A Nanobody for a Streptomyces GNAT Family N-Acetyltransferase

The target is a GNAT family N-acetyltransferase from Streptomyces, possibly one domain of it.

Target sequence, numbered sequentially: MKNEPLSIPKSVRFVGLSERALRALADGDLAGGSAEAGVALDEHFVGERARWIFGYRADQLAKDPSAAPWITRAAVSEPDGVVVGDAGFHGPPDEAGMVEVGYTVVPGYRRQGYARAMLRALLVRAAAEPGVRTVRARIGSDNTASLASIEGFGFTRVGEQGNERDGLTIVFEVPADAIQGGAPQRGCESLPGAAPQVRPRGPIETEAARRLADALKNE

Starting nanobody, also numbered sequentially: QVKLQESGGGLVQPGESLTLSCAVSVRISDLLSLGWYRQAPGKQREMVASINYRGITNYLDSVKGRFTVSRDNTKNTVKLQMNSLKPEDTAIYYCNAIEPRSHNLYDYWGQGTQVTVSS

The two are predicted to dock like this:
């Protein structure tokens, strides 16, 4: 998180990604996905990791359409009208009323306050949802940008997953009724993107997907 | 929190079989992929077998036909059936899970279970 000079806070609105949009993106069809979403999506939305996630989300919607209001949406900057990332919950609240947030900023828009804007919008929504009692964020211990993005929103560390050898993830939670106001106590943005991602590569669905994964490991 | 616990390792003779099992602390239908990696002394960890959320499997060439990965959504387990074991299969075997997050994939690993194939 960088400490920017005082500025007008960034604002985003969300555009839903239908099952059709998600499947187009999973197939690498950026133009088709953009047409279906009604906004110009960034190339980041058809990167290898995005395609895997959006395929998974499309199947999630096919199996449980009630997930649609909770899962991934495109985040559009206001007043610029440009897609700056995506954000959403991993699914509807569980039996304890917990939802987990996830958000990603398009690389060219990082360190401009959009991560915090997306998180703020998700927290405001969570506070308004009657079935939500707790919001969870899971952040890799070396992901300083994401750790900074949650500062001032009332998150507390409640646990951890993994270990230092295989990657340590810190679990943060905030009660939904503690989100009033939604604004961070201090506006804080810092370092770019997540720490190095998966290194061994995750499993690949097909031989073609495996060859693509191998080609990308040299970047 | 995703936690993985392997079991079923041990010492066997060449040609024998073992079944590894991995208990998963979350609903495995919420995971993108589950699988098994192994690491022999002095070597890098390598993928052995995987099964994704659609049930599609993938195998290391040297184990194809001998090993079978499967999952049981009701028991929240993933298994590796290892048949016709060879000394070169000796390694620590790790259960692996991949959880999707917006544009990110996060790996989770078990502590490992030793498989030793003696001569």
């Amino acid at each position: 998180m960088k400490n920017e000079p005082l500025s007008i806070p960034k604002s985003v609105r969300f555009v839903g990604l239908s099952e059709r949009a998600l499947r187009a993106l999973a197939d690498g069809d950026l133009a088709g996905g953009s047409a279906e979403a009604g906004v110009a999506l960034d190339e980041h939305f058809v990167g290898e990791r995005a395609r895997w996630i959006f395929g998974y989300r499309a199947d999630q919607l096919a199996k449980d359409p009630s997930a649609a209001p909770w899962i991934t949406r495109a985040a559009v900057s206001e007043p610029d009208g440009v897609v700056v990332g995506d954000a959403g919950f991993h699914g509807p609240p569980d039996e304890a009323g917990m939802v987990e947030v996830g958000y990603t900023v398009v690389p060219g828009y990082r360190r401009q306050g959009y991560a915090r804007a997306m998180l703020r919008a998700l927290l405001v929504r969570a506070a308004a949802e009657p079935g939500v009692r707790t919001v969870r964020a899971r952040i890799g211990s070396d992901n300083t940008a994401s750790l900074a993005s949650i500062e001032g929103f009332g998150f507390t560390r409640v646990g951890e997953q993994g270990n230092e050898r295989d990657g340590l993830t810190i679990v943060f939670e905030v009660p939904a009724d503690a989100i009033q106001g939604g604004a961070p106590q201090r506006g804080c943005e810092s370092l770019p993107g997540a720490a190095p991602q998966v290194r061994p590569r995750g499993p690949i669905e097909t031989e073609a997907a495996r060859r693509l994964a191998d080609a990308l490991k040299n970047e | 929190q995703v936690k993985l616990q392997e079991s079923g390792g041990g010492l066997v003779q060449p040609g024998e079989s073992l079944t590894l099992s991995c208990a998963v602390s979350v609903r495995i239908s919420d995971l993108l992929s589950l699988g098994w990696y192994r690491q022999a002394p002095g070597k890098q960890r390598e993928m052995v077998a995987s099964i994704n959320y659609r049930g599609i499997t993938n195998y290391l060439d040297s184990v194809k036909g001998r090993f079978t990965v499967s999952r049981d959504n009701t028991k929240n387990t993933v298994k590796l059936q290892m048949n016709s074991l060879k000394p070169e299969d000796t390694a620590i075997y790790y259960c692996n899970a991949i959880e999707p997050r917006s544009h990110n994939l996060y790996d989770y690993w078990g502590q490992g279970t030793q498989v030793t194939v003696s001569s």

All the structures and binding outcomes described here were generated by a structure prediction model, and none of them were measured.

1. The first candidate carried four mutations: Tyr53 to Lys in CDR2, and Ile98 to Met, Ser102 to Leu and Asp107 to Leu in CDR3. It came out behind the starting design in the prediction, so the starting design stayed as the reference. The modelled pose was too uncertain, before and after, to say what any of these four residues touched. The mutations put a positive charge in CDR2 and made CDR3 greasier, but since they arrived together, the drop could not be pinned on any one of them.

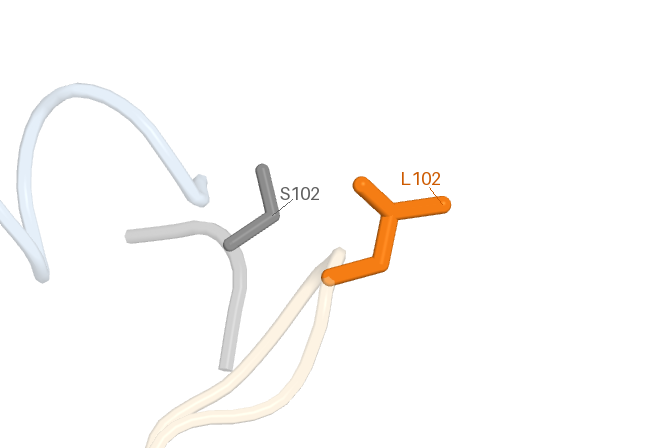
Close-up of the binder's Ser102 to Leu, old side chain gray and new one orange, with the old binder laid onto the new pose; target residues would be blue, but none is close enough to be drawn. Dashes in these pictures mark polar contacts in a single prediction; some don't hold up in repeat predictions, and the text doesn't count them.

2. Next came a single mutation in the middle of CDR3, His103 to Glu. Predicted binding was reduced, and the reference did not change. The swap traded an aromatic ring for a negatively charged side chain. With no dependable contacts for either version, the model offered no structural reason for the loss.

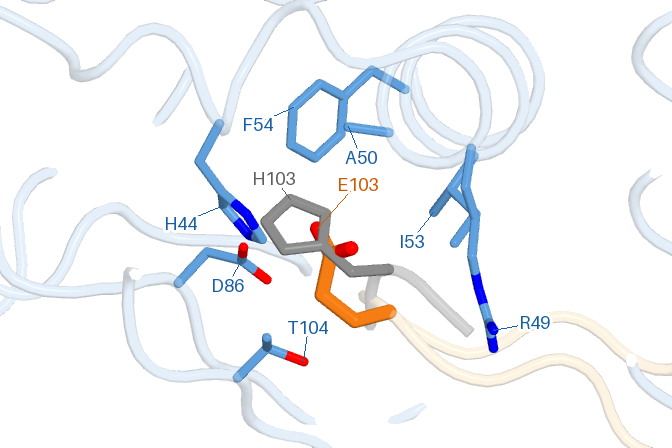
Close-up of the binder's His103 to Glu, with target residues His44, Arg49, Ala50, Ile53, Phe54, Asp86 and Thr104.

3. The same position was then changed from His103 to Trp, a much larger and greasier aromatic. This candidate was also expected to be a weaker binder than the reference, which was kept. The placement remained too vague to list contacts. Bulk may have been a problem here, though that is only an inference from side-chain size.

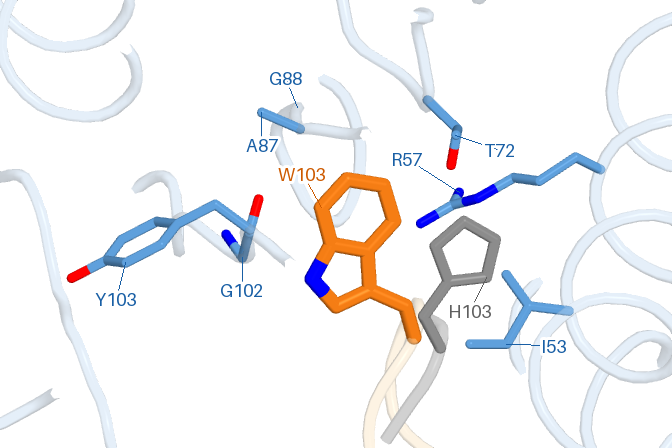
Close-up of the binder's His103 to Trp, with the old binder laid onto the new pose and target residues Ile53, Arg57, Thr72, Ala87, Gly88, Gly102 and Tyr103.

4. In CDR1, Leu31 was mutated to Ile. The modelled interaction got weaker, and the reference stood. This is about as gentle as a mutation gets: both side chains are nonpolar and equal in size, differing only in where they branch. Neither version had a readable contact, so the result went unexplained.

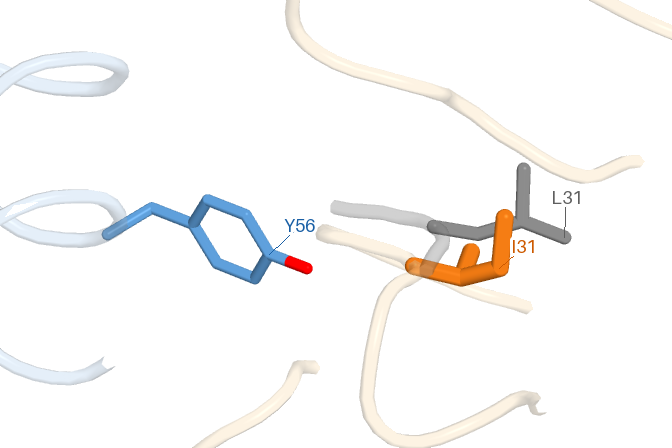
Close-up of the binder's Leu31 to Ile, with target residue Tyr56.

5. Another group of four followed: Tyr53 to Glu in CDR2, with Ser102 to Arg, His103 to Leu and Asn104 to Tyr in CDR3. Predicted affinity was lower than the reference's, and none of the four was carried forward. Charge, size and polarity all changed at once across two loops, and the pose gave no reliable contacts. The group as a whole was unfavorable in the model; its members could not be judged separately.

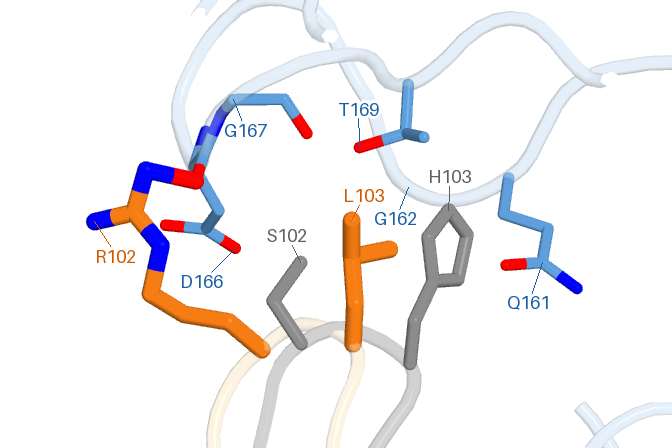
Close-up of the binder's Ser102 to Arg and His103 to Leu, with the old binder laid onto the new pose and target residues Gln161, Gly162, Asp166, Gly167 and Thr169.

6. Pro100 to Ile, near the start of CDR3, was tested alone. Predicted binding was essentially unchanged, and the reference was retained. Pro100 had no dependable contact in the reference, whereas Ile100 was modelled against the target's Ile53 and Tyr56. A nonpolar side chain plausibly suits those two neighbors, yet the new contacts brought no predicted gain.

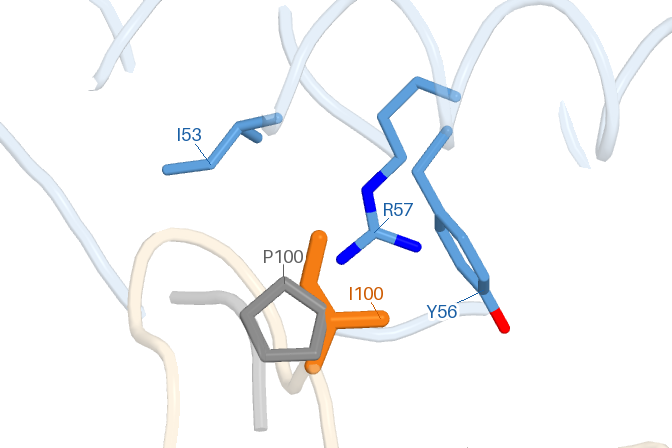
Close-up of the binder's Pro100 to Ile, with target residues Ile53, Tyr56 and Arg57.

7. Back in CDR1, Ser33 became Pro. The candidate fell behind the reference in the prediction, and Ser33 was kept. The mutation replaced a small polar side chain with a nonpolar ring. Neither residue had a trustworthy position against the target, so the contacts could not account for the drop.

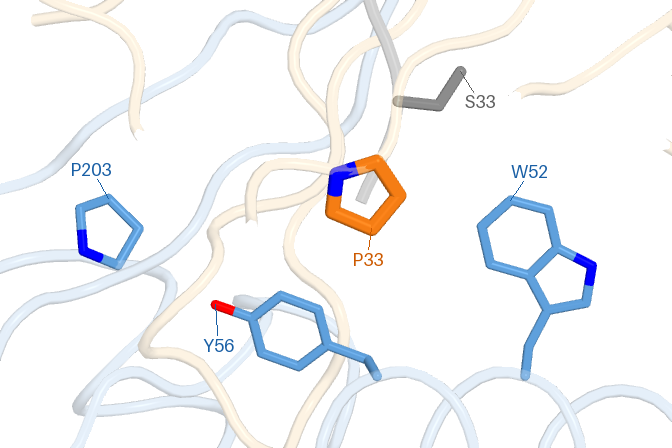
Close-up of the binder's Ser33 to Pro, with target residues Trp52, Tyr56 and Pro203.

8. Glu99 to His, in CDR3, was the next single mutation. It was predicted to bind less well than the reference, which again remained in place. The change removed a negative charge. What that charge had been doing could not be seen, because the pose was still unsettled on both sides of the comparison.

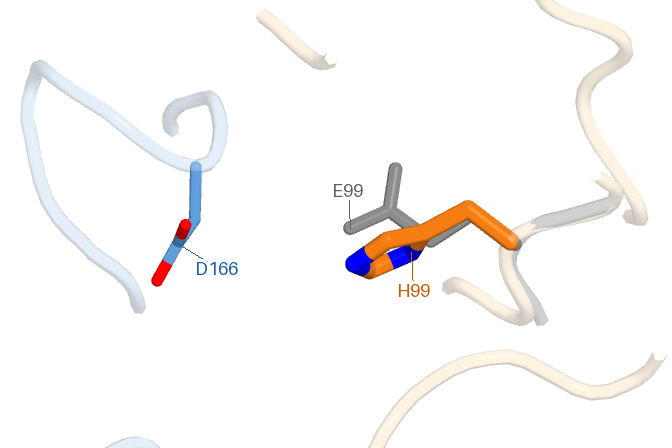
Close-up of the binder's Glu99 to His, with the old binder laid onto the new pose and target residue Asp166.

9. Ser33 came up again, this time mutated to Arg. The prediction hardly separated candidate from reference, and the reference was not replaced. A long, positively charged side chain had taken the place of a small polar one, with no dependable contact before or after. The model gave no sign that the added charge found a partner.

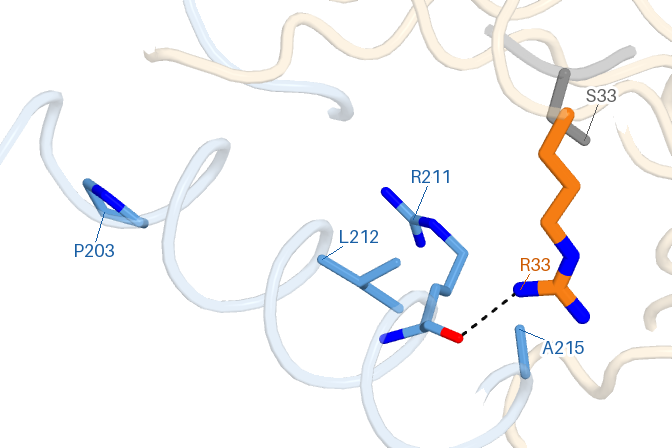
Close-up of the binder's Ser33 to Arg, with target residues Pro203, Arg211, Leu212 and Ala215.

10. Leu32 to Phe, also in CDR1, put an aromatic ring where a smaller nonpolar side chain had been. The modelled interaction weakened, and Leu32 stayed in the reference. No contacts could be read with confidence. The extra size of Phe may have been hard to accommodate, but that remains an inference.

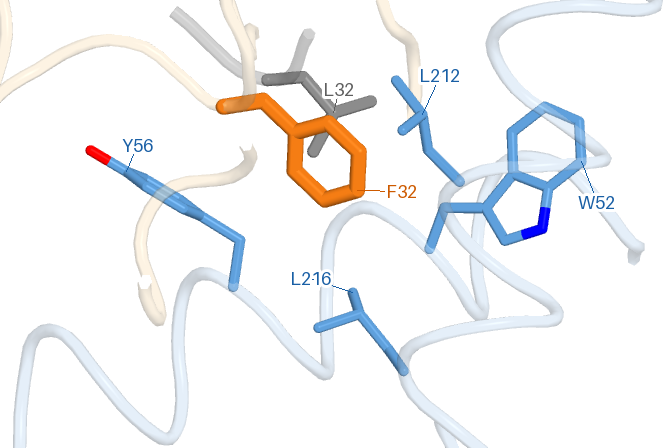
Close-up of the binder's Leu32 to Phe, with target residues Trp52, Tyr56, Leu212 and Leu216.

11. Ser102 to Pro was a lone mutation in CDR3. Predicted affinity was higher, and this candidate became the new reference. Ser102 had shown no reliable contact, but Pro102 now had a readable place. It sat against the target's Gly88, Phe89, His90, Val101 and Gly102, while its backbone hydrogen-bonded to Thr72. The likely reason is that proline's compact, nonpolar ring suits this mostly nonpolar patch.

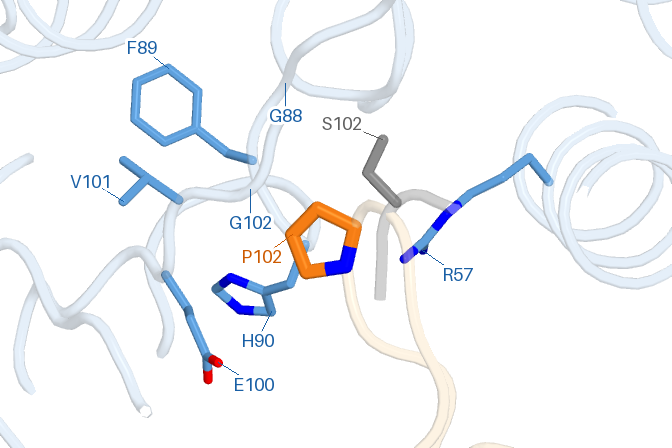
Close-up of the binder's Ser102 to Pro, with target residues Arg57, Gly88, Phe89, His90, Glu100, Val101 and Gly102.

12. With Pro102 in place, Asn52 in CDR2 was mutated to Asp. The candidate came out ahead in the prediction and took over as the reference. Residue 52 itself had no lasting contact with the target in either version, so the changes lay elsewhere. The binder's Ile98 now rested on the target's Trp52, and its Leu105 on Ile53. The binder's Arg54 lost a salt bridge with Asp59, but also left an unfavorable position near Arg23. The two new nonpolar contacts may have helped; how Asp52 brought them about was not evident.

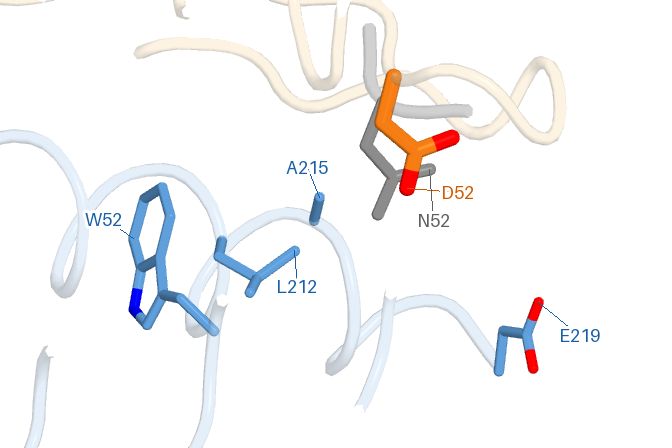
Close-up of the binder's Asn52 to Asp, with target residues Trp52, Leu212, Ala215 and Glu219.

13. Leu32 was then changed to Ile. Predicted binding improved, and Ile32 joined the reference. Both side chains lay against the target's Trp52 and Tyr56, so the direct contacts did not explain the gain. Around them, the binder's Tyr53 gave up a hydrogen bond to Asp59, made one to the backbone of Tyr56 and settled on Gly55. Pro100 gained a backbone hydrogen bond to Arg57. The difference in branching between Leu and Ile may have eased these shifts, but the model did not isolate that effect.

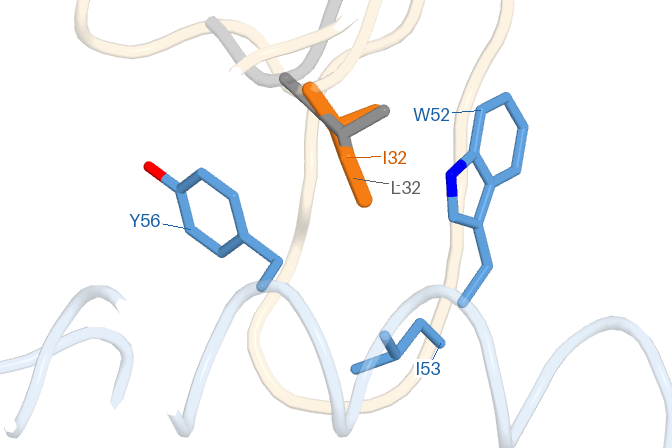
Close-up of the binder's Leu32 to Ile, with target residues Trp52, Ile53 and Tyr56.

14. Position 103 returned with His103 to Gln. This candidate was expected to be a stronger binder, and it became the reference. His103 had touched the target's Gly102, Tyr103 and Thr104, and its side chain had hydrogen-bonded to the backbone of Tyr103. Gln103 lost that bond and lay instead against Asp86, Ala87, Gly102 and Tyr103. Elsewhere, Pro102 gained a backbone hydrogen bond to Arg57 and Arg101 reached Thr169, while Ile98 moved from Trp52 to Ala208. Ser33 also left Trp52, and Asn104 lost a hydrogen bond to Arg49. With gains and losses this mixed, the contacts did not clearly explain the improvement.

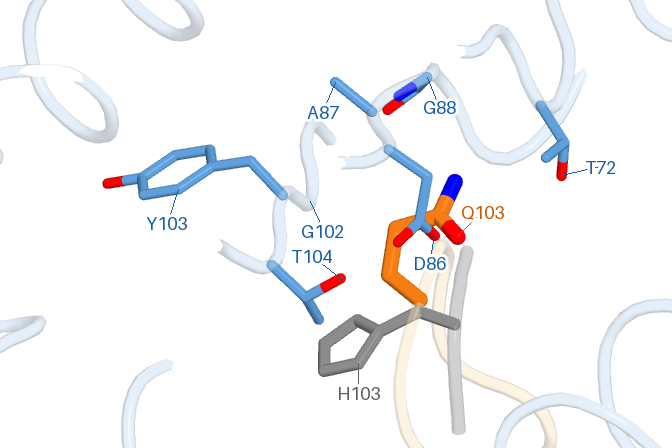
Close-up of the binder's His103 to Gln, with target residues Thr72, Asp86, Ala87, Gly88, Gly102, Tyr103 and Thr104.

15. Four mutations came together here: Ser33 to Leu in CDR1, and Gln103 to Glu, Asn104 to Gln and Asp107 to Ser in CDR3. The modelled interaction got stronger, and all four entered the reference. Glu103 kept Ala87, Gly102 and Tyr103 and added Thr72, including a side-chain hydrogen bond; its backbone bonded to Arg49. That may have offset the cost of placing its negative charge near Asp86. Gln104 moved onto Thr104, Leu33 made only slight contact with Trp52 and Leu212, and Ser107 lost the earlier contact with Glu205. The binder also shifted on the target, with Ile32 gaining Ile53 while Arg45, Met47 and Ile98 lost their neighbors. No single mutation could be credited.

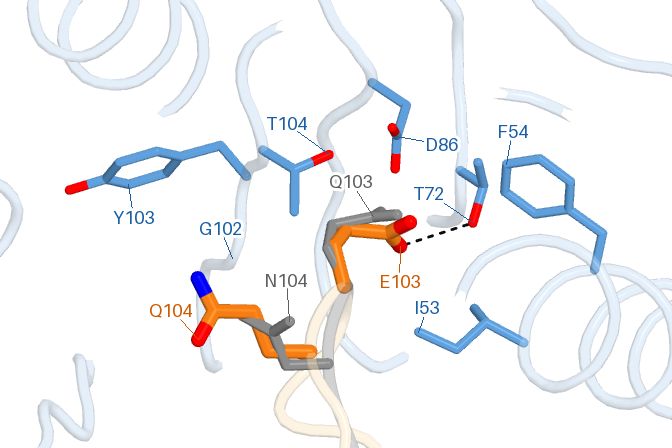
Close-up of the binder's Gln103 to Glu and Asn104 to Gln, with target residues Ile53, Phe54, Thr72, Asp86, Gly102, Tyr103 and Thr104.

16. Four more were combined: Ile32 to Leu in CDR1, Arg54 to Lys and Ile56 to Asp in CDR2, and Gln104 to Asn in CDR3. Predicted affinity was far lower, and the reference was left as it was. Leu32 kept Trp52 and Tyr56 but lost Ile53. Asn104 left Thr104 for Ala195 and the backbone of Ala194. Lys54 came only marginally near Asp59, and Asp56 touched nothing steadily. The pose moved again, and Arg101 lost its hydrogen bond to Thr169, which may have contributed. The four effects could not be separated.

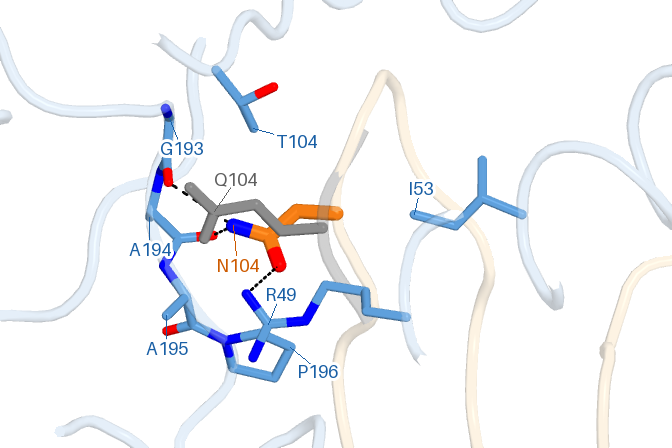
Close-up of the binder's Gln104 to Asn, with target residues Arg49, Ile53, Thr104, Gly193, Ala194, Ala195 and Pro196.

The best design overall was therefore the candidate from the fifteenth trial, predicted to bind far better than the starting nanobody.

Final nanobody sequence: QVKLQESGGGLVQPGESLTLSCAVSVRISDLILLGWYRQAPGKQREMVASIDYRGITNYLDSVKGRFTVSRDNTKNTVKLQMNSLKPEDTAIYYCNAIEPRPEQLYSYWGQGTQVTVSS

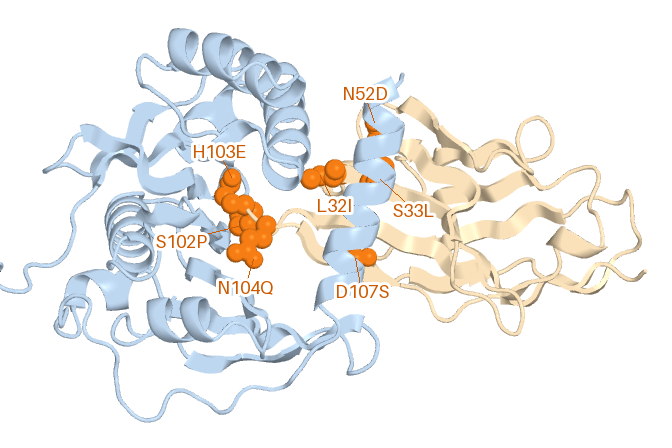
The whole final complex, with the target in pale blue, the binder in pale orange, and the side chains that differ from the start shown as orange spheres.

So what does this target want from a binder? In the final model, CDR3 carried most of the interface. The clearest single lesson was at position 102, where the predictions favored proline, compact and nonpolar, against Phe89, His90, Val101 and Gly102. The larger Leu and Arg appeared there only in groups that lost ground, so they were never judged alone.

Position 103 favored a polar side chain, but context mattered. Gln improved on His by itself. Glu did worse in the starting design, yet belonged to a later group that improved. Trp was unfavorable, so a bulky aromatic looks like a poor choice there. At position 104, Gln arrived with a favorable group and Asn returned with a very unfavorable one, which hints at Gln without proving it.

Charge and polarity shaped the rest of CDR3. Glu99 formed a modelled salt bridge with the target's Arg138, which fits the predicted loss with His. Arg101 hydrogen-bonded to Gln161 and Thr169 despite lying close to Arg138. Tyr106 reached the backbone of Asp166 and Gly167, and Tyr108 bonded to Arg138. Leu105 lay on Arg49 and Ile53. Positions 101, 105, 106 and 108 were never varied, so their value is inferred from contacts alone.

From CDR1, Ile32 met Trp52, Ile53 and Tyr56. The predictions favored Ile over Leu there, and Phe did worse than Leu, so a midsized, branched nonpolar side chain seems the safer choice. At position 33, Pro was unfavorable, Arg made no difference, and Leu improved only as part of a group. In CDR2, Asp52 was favored over Asn, and Tyr53 touched Gly55, Tyr56 and Asp59. Lys and Glu at 53 appeared only in groups that did worse, which is a reason for caution rather than a verdict.

Overall, the predictions favor compact nonpolar side chains against the target's Trp52, Ile53 and Tyr56 and around Phe89, with polar or charged groups matched to Arg138, Gln161 and Thr169. They advise against excess bulk at 32 and 103. Plain charge chemistry adds two cautions: unpaired positive charge near Arg138 and Arg165, and negative charge near Asp86 unless other contacts make up for it.